A helical minibinder for archaeal ribonuclease P protein component 1

The target is archaeal ribonuclease P protein component 1, a subunit of the enzyme that trims the 5′ ends of precursor tRNAs.

Target sequence: MREENLVYFSELIGHGISIRKSTNPTMNGKYGTVVDETKKTIIINDGKKNLVIPKENCNFEINYGEKRLEISGRVIAFRPEDRLKEHRKIERMIRKGGN

The binder is a 66-residue miniprotein that meets the target with two helices. Starting sequence: MEPEEIKREYGELLRFLEENAYSAVRNALNSGFSREEIIEIYRRQSRIRRIAEKLMREELEEAEAQ

Modelled complex:
């Protein structure tokens, strides 16, 4: 399984993440550290305040060590444990919605 | 799915999740998070690994029962 797909089954808390391709263009380029996550949102801290980011309307770039991995917000619209439990379904979503 | 294939796939996932936990803690330290915040990050990262281990055991049991 490719590393780019494994990130979909990980816990995001603690990682740096940036918003890409939001339907709200003022969100593009925002960056922060993930401090919490719900089914439909990611909460990031930008060094000053917490921001609540909707998942469905964004792609994200997550920093994983020295690598930057892109995540589709629509595909991760689950709680972290649910993404892992539904990994077969998510694998199909990645292939179907790749581009 | 054959038991050896299940072990291989989950082995890759578990290694990735372990690296993910270390990376998250390192990033939080570099970002100035408190000790308590770092502990919680690691706790959450450890939880997802334990869930993956449980799922692997369940898949292996199902494969062996068939």
């Amino acid at each position: 399984m490719r590393e780019e797909n494994l990130v979909y089954f990980s816990e995001l808390i603690g990682h740096g993440i940036s918003i890409r391709k939001s339907t709200n263009p003022t969100m593009n380029g925002k960056y922060g550290t993930v401090v919490d996550e719900t089914k439909k949102t990611i909460i990031i801290n930008d060094g000053k305040k917490n921001l609540v980011i909707p998942k469905e309307n964004c792609n994200f770039e997550i920093n994983y060590g020295e690598k930057r991995l892109e995540i589709s917000g629509r595909v991760i619209a689950f709680r972290p444990e649910d993404r892992l439990k539904e990994h077969r379904k998510i694998e199909r979503m990645i292939r179907k919605g790749g581009n | 799915m054959e038991p050896e294939e299940i072990k291989r796939e989950y082995g890759e996932l578990l290694r990735f999740l372990e690296e993910n936990a270390y990376s998250a803690v390192r990033n939080a330290l570099n970002s100035g998070f408190s000790r308590e915040e770092i502990i919680e990050i690691y706790r959450r990262q450890s939880r997802i690994r334990r869930i993956a281990e449980k799922l692997m055991r369940e898949e292996l049991e199902e494969a062996e029962a068939q």

The site centres on the target's S10–I13 loop and the strand residues G14 and H15. Around them lie L6, V7 and F9 in an N-terminal helix, Y64 and the stretch from T33 to E37 in strands, and a helical region bearing P80, E81 and L84. All structures and effects on binding described here are computed predictions, not measurements. Swaps always name binder residues, and the partners they touch belong to the target.

1. The starting design, as the current lead, receives L13V+F16M+Q45S. In the binder's first helix, L13 touches target L6, and F16 lies against E3, L6, V7 and Y64. In the second, Q45 hydrogen-bonds to the backbone of E11 and I13. Predicted binding is much weaker. No reliable bound arrangement emerges, so contacts cannot show which swap is responsible.

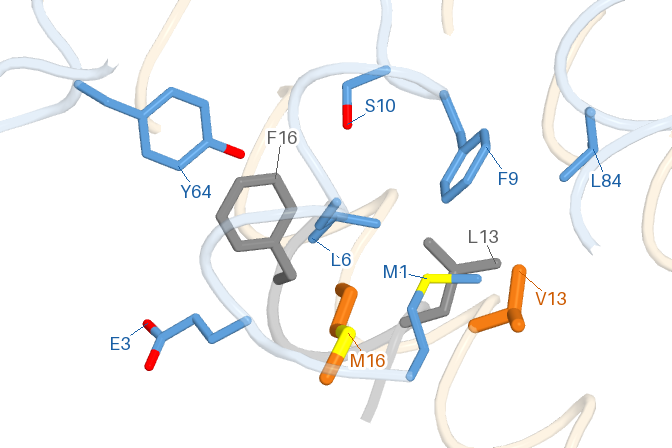
F16M and L13V near target L6, F9 and Y64, with old side chains gray, new ones orange and target residues blue. The close-ups each come from a single predicted structure, whose polar contacts are dashed; the text goes by what most predictions agree on, which may be fewer bonds.

2. N20S+E37F changes an asparagine that hydrogen-bonds to target E11, H15 and Y64, and a glutamate with no steady partner. The variant comes out ahead in the prediction and becomes the current lead. S20 retains bonds to H15, while F37 reaches I13 and V35. Covering these nonpolar side chains plausibly supplies the gain, although neither swap is tested alone.

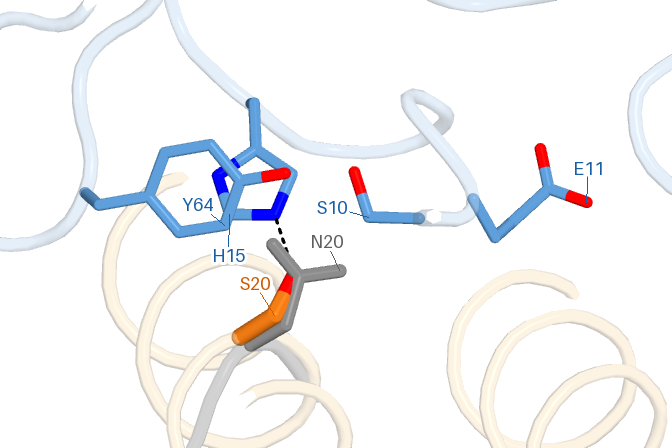
N20S beside target S10, E11, H15 and Y64.

3. R44Q+Q45R alters two neighbours: R44 forms salt bridges with target E11 and D36, and Q45 bonds to the loop backbone. This variant is expected to be a much weaker binder. Q44 merely rests against E11, whereas R45 keeps the backbone bonds and adds one to H15. Moving the positive charge along by one residue apparently fails to replace the salt bridges.

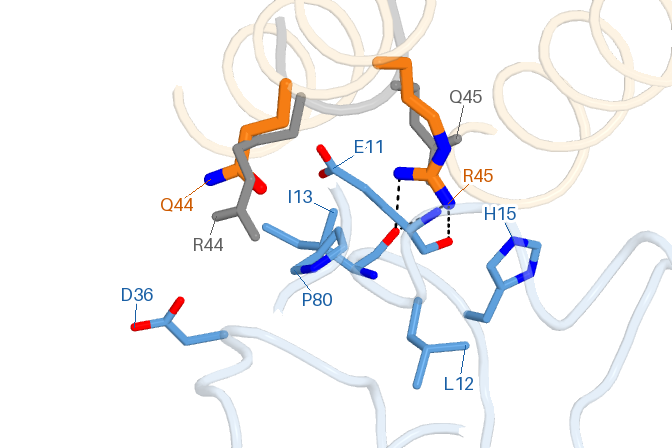
R44Q and Q45R with target E11, I13, H15 and D36.

4. Y10R+R44Q+I48Q replaces a tyrosine bonded to target H87, the bridging R44, and an isoleucine touching E11 and L84. Predicted binding is about the same, and the current lead stays. R10 pairs with E91, and Q48 hydrogen-bonds to the backbone of F9 and P80. These additions may offset the lost salt bridges, which include both of those made by R44.

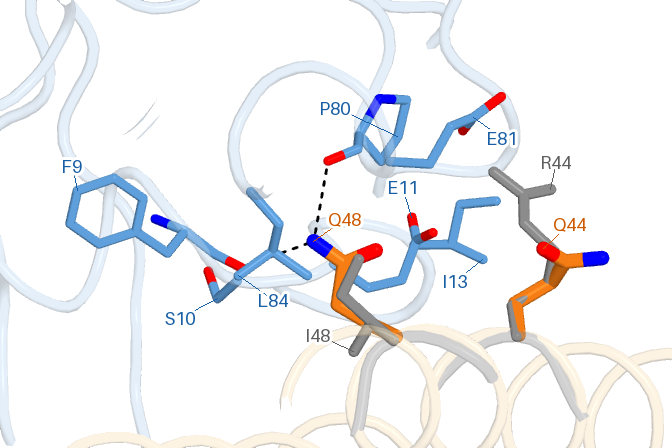
I48Q and R44Q among target F9, E11, I13, P80 and L84.

5. In L13I+E59D, the outgoing leucine touches target L6, and the glutamate engages H87 and R88. The prediction is essentially unchanged, so neither swap is kept. I13 meets M1 and F9 instead, while the shorter D59 only grazes H87. Either these contacts matter little or their changes cancel.

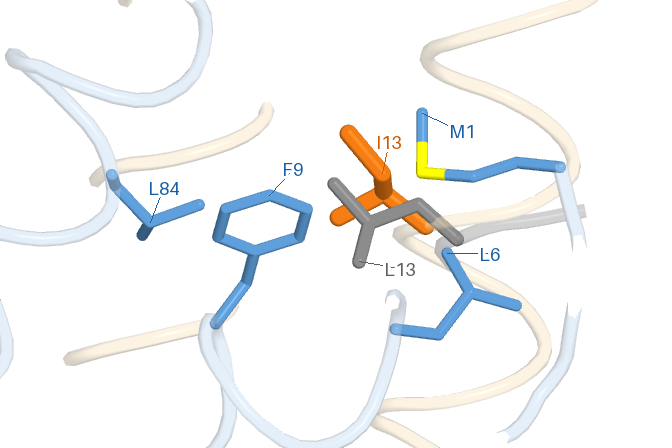
L13I with target M1, L6, F9 and L84.

6. A24H+Q45D changes an alanine lying against target G14 and H15, together with the glutamine bonded to the loop. The variant falls far behind in the prediction. H24 takes over the backbone bonds to E11 and I13, and D45 scarcely reaches E11. Aspartate cannot donate those bonds and brings negative charge near a glutamate, costs that the histidine seemingly does not repay.

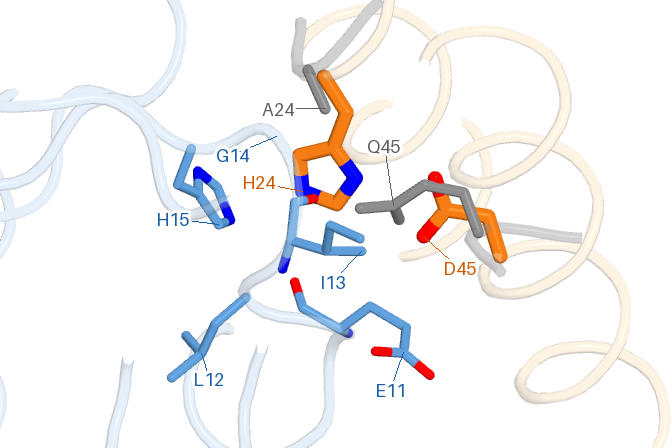
A24H and Q45D along target E11 to H15.

7. A24V+E40R acts on the same alanine and on a glutamate that just brushes target I13. The pair is predicted to destabilize the complex. V24 still touches G14 and H15, and R40 gains a bond to the V35 backbone, but binder S20 loses its backbone bond to H15. The branched valine may push the first helix away from the strand.

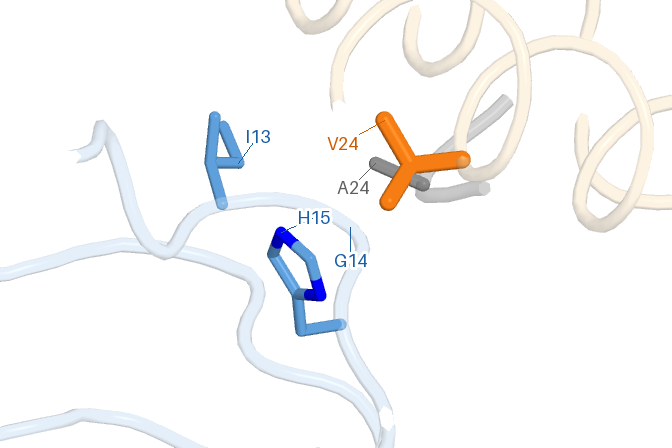
A24V against target I13, G14 and H15.

8. N27T+Q45E replaces two amides that bond to target backbone, N27 at G14 and Q45 at E11 and I13. Predicted binding is weaker. All of those bonds disappear, as does the salt bridge from binder R44 to target E11. Glutamate has the shape of glutamine without its NH₂ donor, which suggests that shape alone is insufficient here, though the shorter T27 may share the cost.

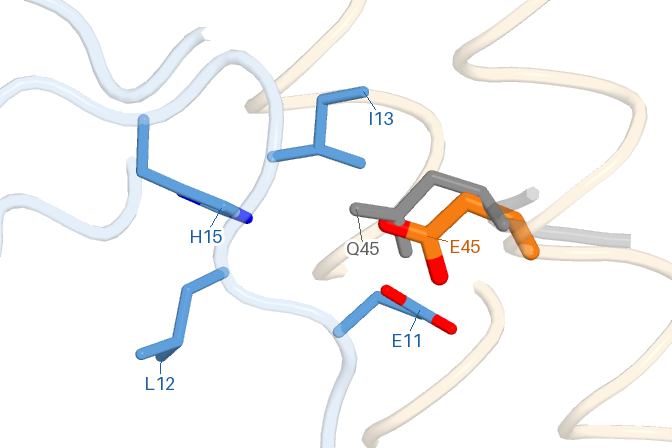
Q45E near target E11, L12, I13 and H15.

9. R44Q+Q45A involves the arginine paired with target E11 and D36 and the adjacent backbone-bonding glutamine. A much weaker binder is expected, and the variant cannot be placed on the target with confidence. Removing the charge and the neighbouring donor together probably leaves the loop without an anchor.

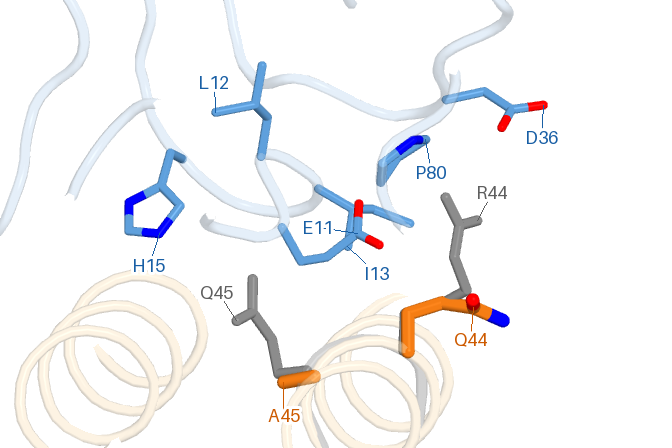
R44Q and Q45A laid onto the earlier design's pose, near target E11, I13 and D36.

10. In E12Q+S23L+I48Q, the original E12 bonds to the backbone of target M1, S23 bonds to that of G65 and touches Y64, and I48 meets E11 and L84. Predicted binding is stronger, and all three swaps pass into the current lead. Q12 makes little contact, L23 lies on Y64 and G65, and Q48 again bonds to the F9 and P80 backbone. Unlike in variant 4, these bonds come with R44 intact, a plausible benefit that cannot be separated from the other two swaps.

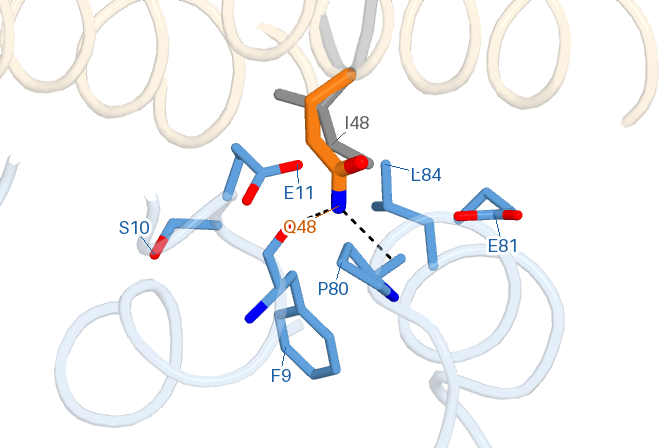
I48Q among target F9, S10, E11, P80 and L84.

11. I41V+L55I exchanges aliphatic residues, one touching target I13 and G14, the other L84. The variant is about level in the prediction and is not carried forward. V41 keeps both partners, and I55 touches L84 and K85, so these positions appear to tolerate modest changes of shape.

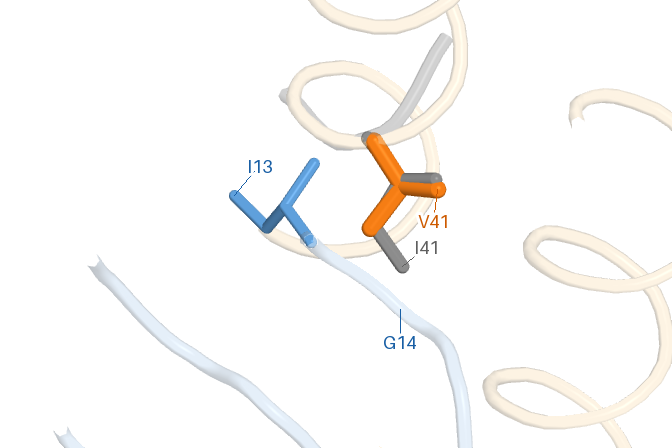
I41V beside target I13 and G14.

12. I51M+A52Y changes two residues resting on target L84, with I51 also touching E81. It comes out behind in the prediction. M51 loses E81, while Y52 adds F9. A large ring may fit poorly where alanine sat, but the contacts offer no clear explanation.

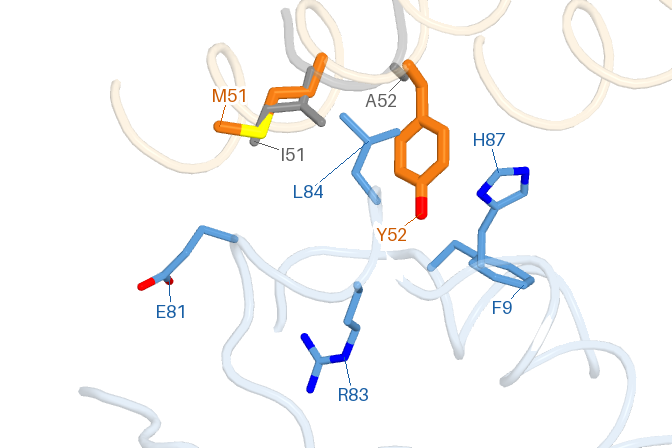
A52Y and I51M with target F9, E81 and L84.

13. F16M+R26Q+R44A replaces a ring set among target L6, V7, Y64 and L69, an arginine skimming G65, and the bridging R44. The variant is expected to be a weaker binder. M16 reaches only L6 and S10, Q26 has no steady partner, and A44 cannot form salt bridges. Reduced nonpolar burial and lost charge pairing probably both contribute.

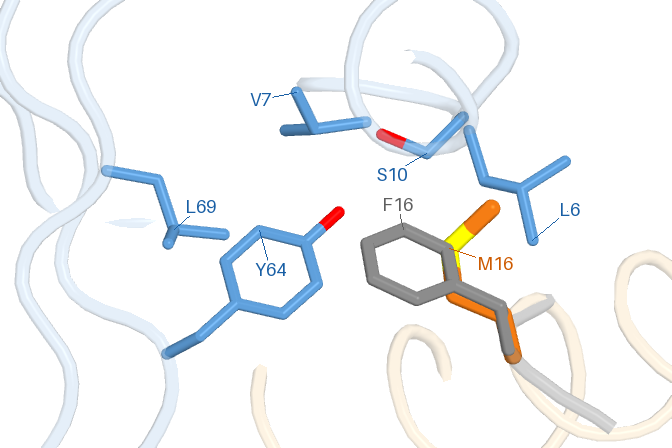
F16M among target L6, V7, S10, Y64 and L69.

14. R44N+R47K+Q48W alters the arginines that together engage target E11, D36 and E81, plus the glutamine linking F9 and P80. The swaps are predicted to destabilize the complex greatly. Neither N44 nor K47 forms a salt bridge, and W48 spreads across the surface but loses the P80 bond. Broader contact seems a poor substitute for well-placed polar groups.

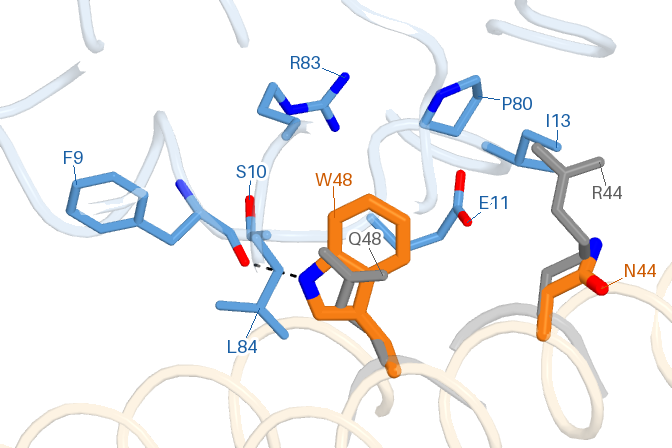
Q48W and R44N near target F9, E11, P80, R83 and L84.

15. E9L+Y10F+R47D changes two residues contacting target M1 and the arginine paired with E11 and E81. Predicted binding is weaker. F10 stays on M1, L9 loses the backbone bond there, and D47 finds no steady partner. Reversing the charge near two glutamates is a likely cause.

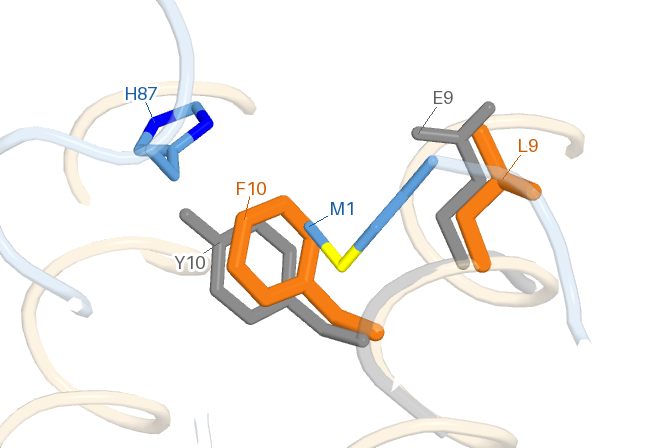
Y10F and E9L with target M1 and H87.

16. Y10R+E59A replaces the tyrosine on target M1 and the glutamate bonded to H87. This variant comes out behind in the prediction. Neither new residue holds a contact, and binder E9 and L13 also release M1. Small losses at the rim may add up, since changes at these positions are tolerated in variants 4 and 5.

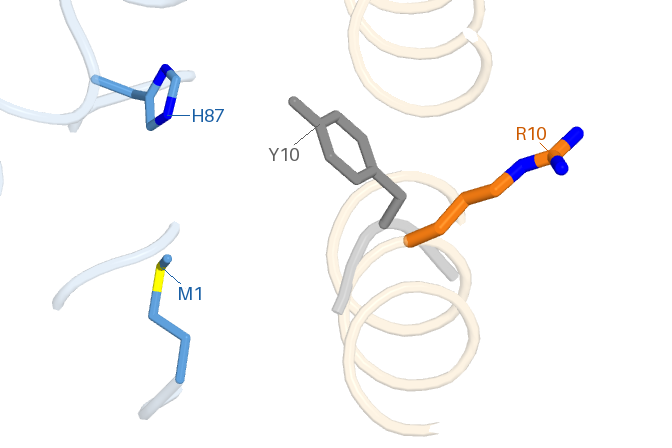
Y10R with target M1 and H87.

17. L13Y+S20Y changes a leucine touching target M1 and L6 and a serine bonded to H15 and Y64. Predicted binding is about the same, leaving the current lead in place. Y13 bonds to F9 and S10, and Y20 to E11 and H15, but binder F16 loses its packing against Y64 and L69. The new rings may simply trade one set of contacts for another.

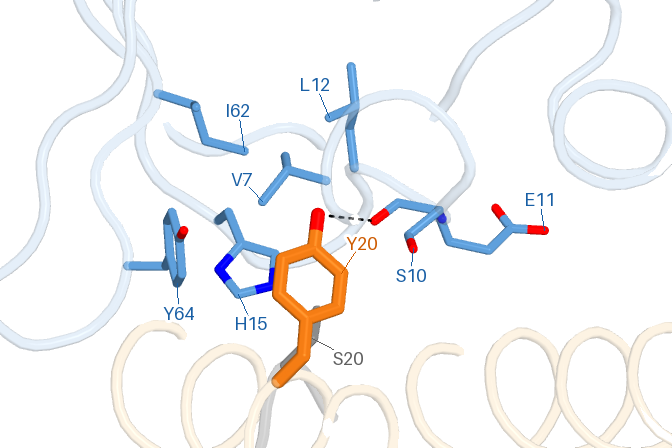
S20Y among target V7, S10, E11, H15 and Y64.

The best design overall is variant 10, which carries E12Q+N20S+S23L+E37F+I48Q and is predicted to bind much more strongly than the starting design.

Final sequence: MEPEEIKREYGQLLRFLEESAYLAVRNALNSGFSREFIIEIYRRQSRQRRIAEKLMREELEEAEAQ

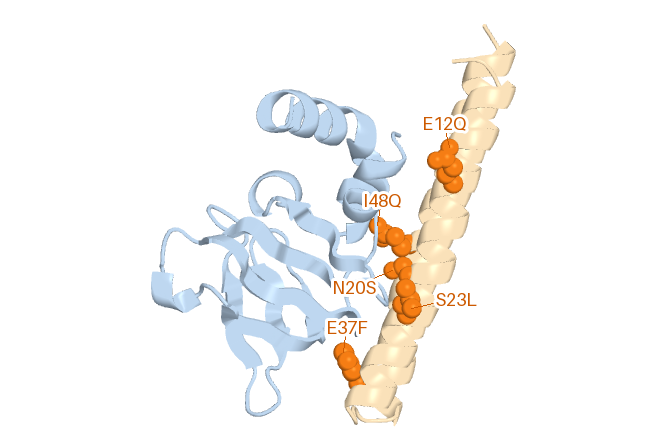
The final complex, with the target pale blue, the binder pale orange and side chains that differ from the start as orange spheres.

The predictions favor a binder with a polar centre that matches the target's exposed backbone and acidic side chains. Binder Q45 bonds to the backbone of E11 and I13, Q48 to that of F9 and P80, and N27 to that of G14, while arginines at 44 and 47 pair with E11, D36 and E81. Every variant that replaces Q45 falls behind, although each also carries another swap.

Around this centre they favor nonpolar cover: binder F16 among target L6, V7, Y64 and L69, L23 on Y64, F37 on I13 and V35, and aliphatic residues at 41, 51 and 55. Small side chains appear the safer choice at binder positions 24 and 52. The predictions argue against acids at 45 or 47, against giving up salt bridges without compensation, and against adding bulk merely to touch more of the target.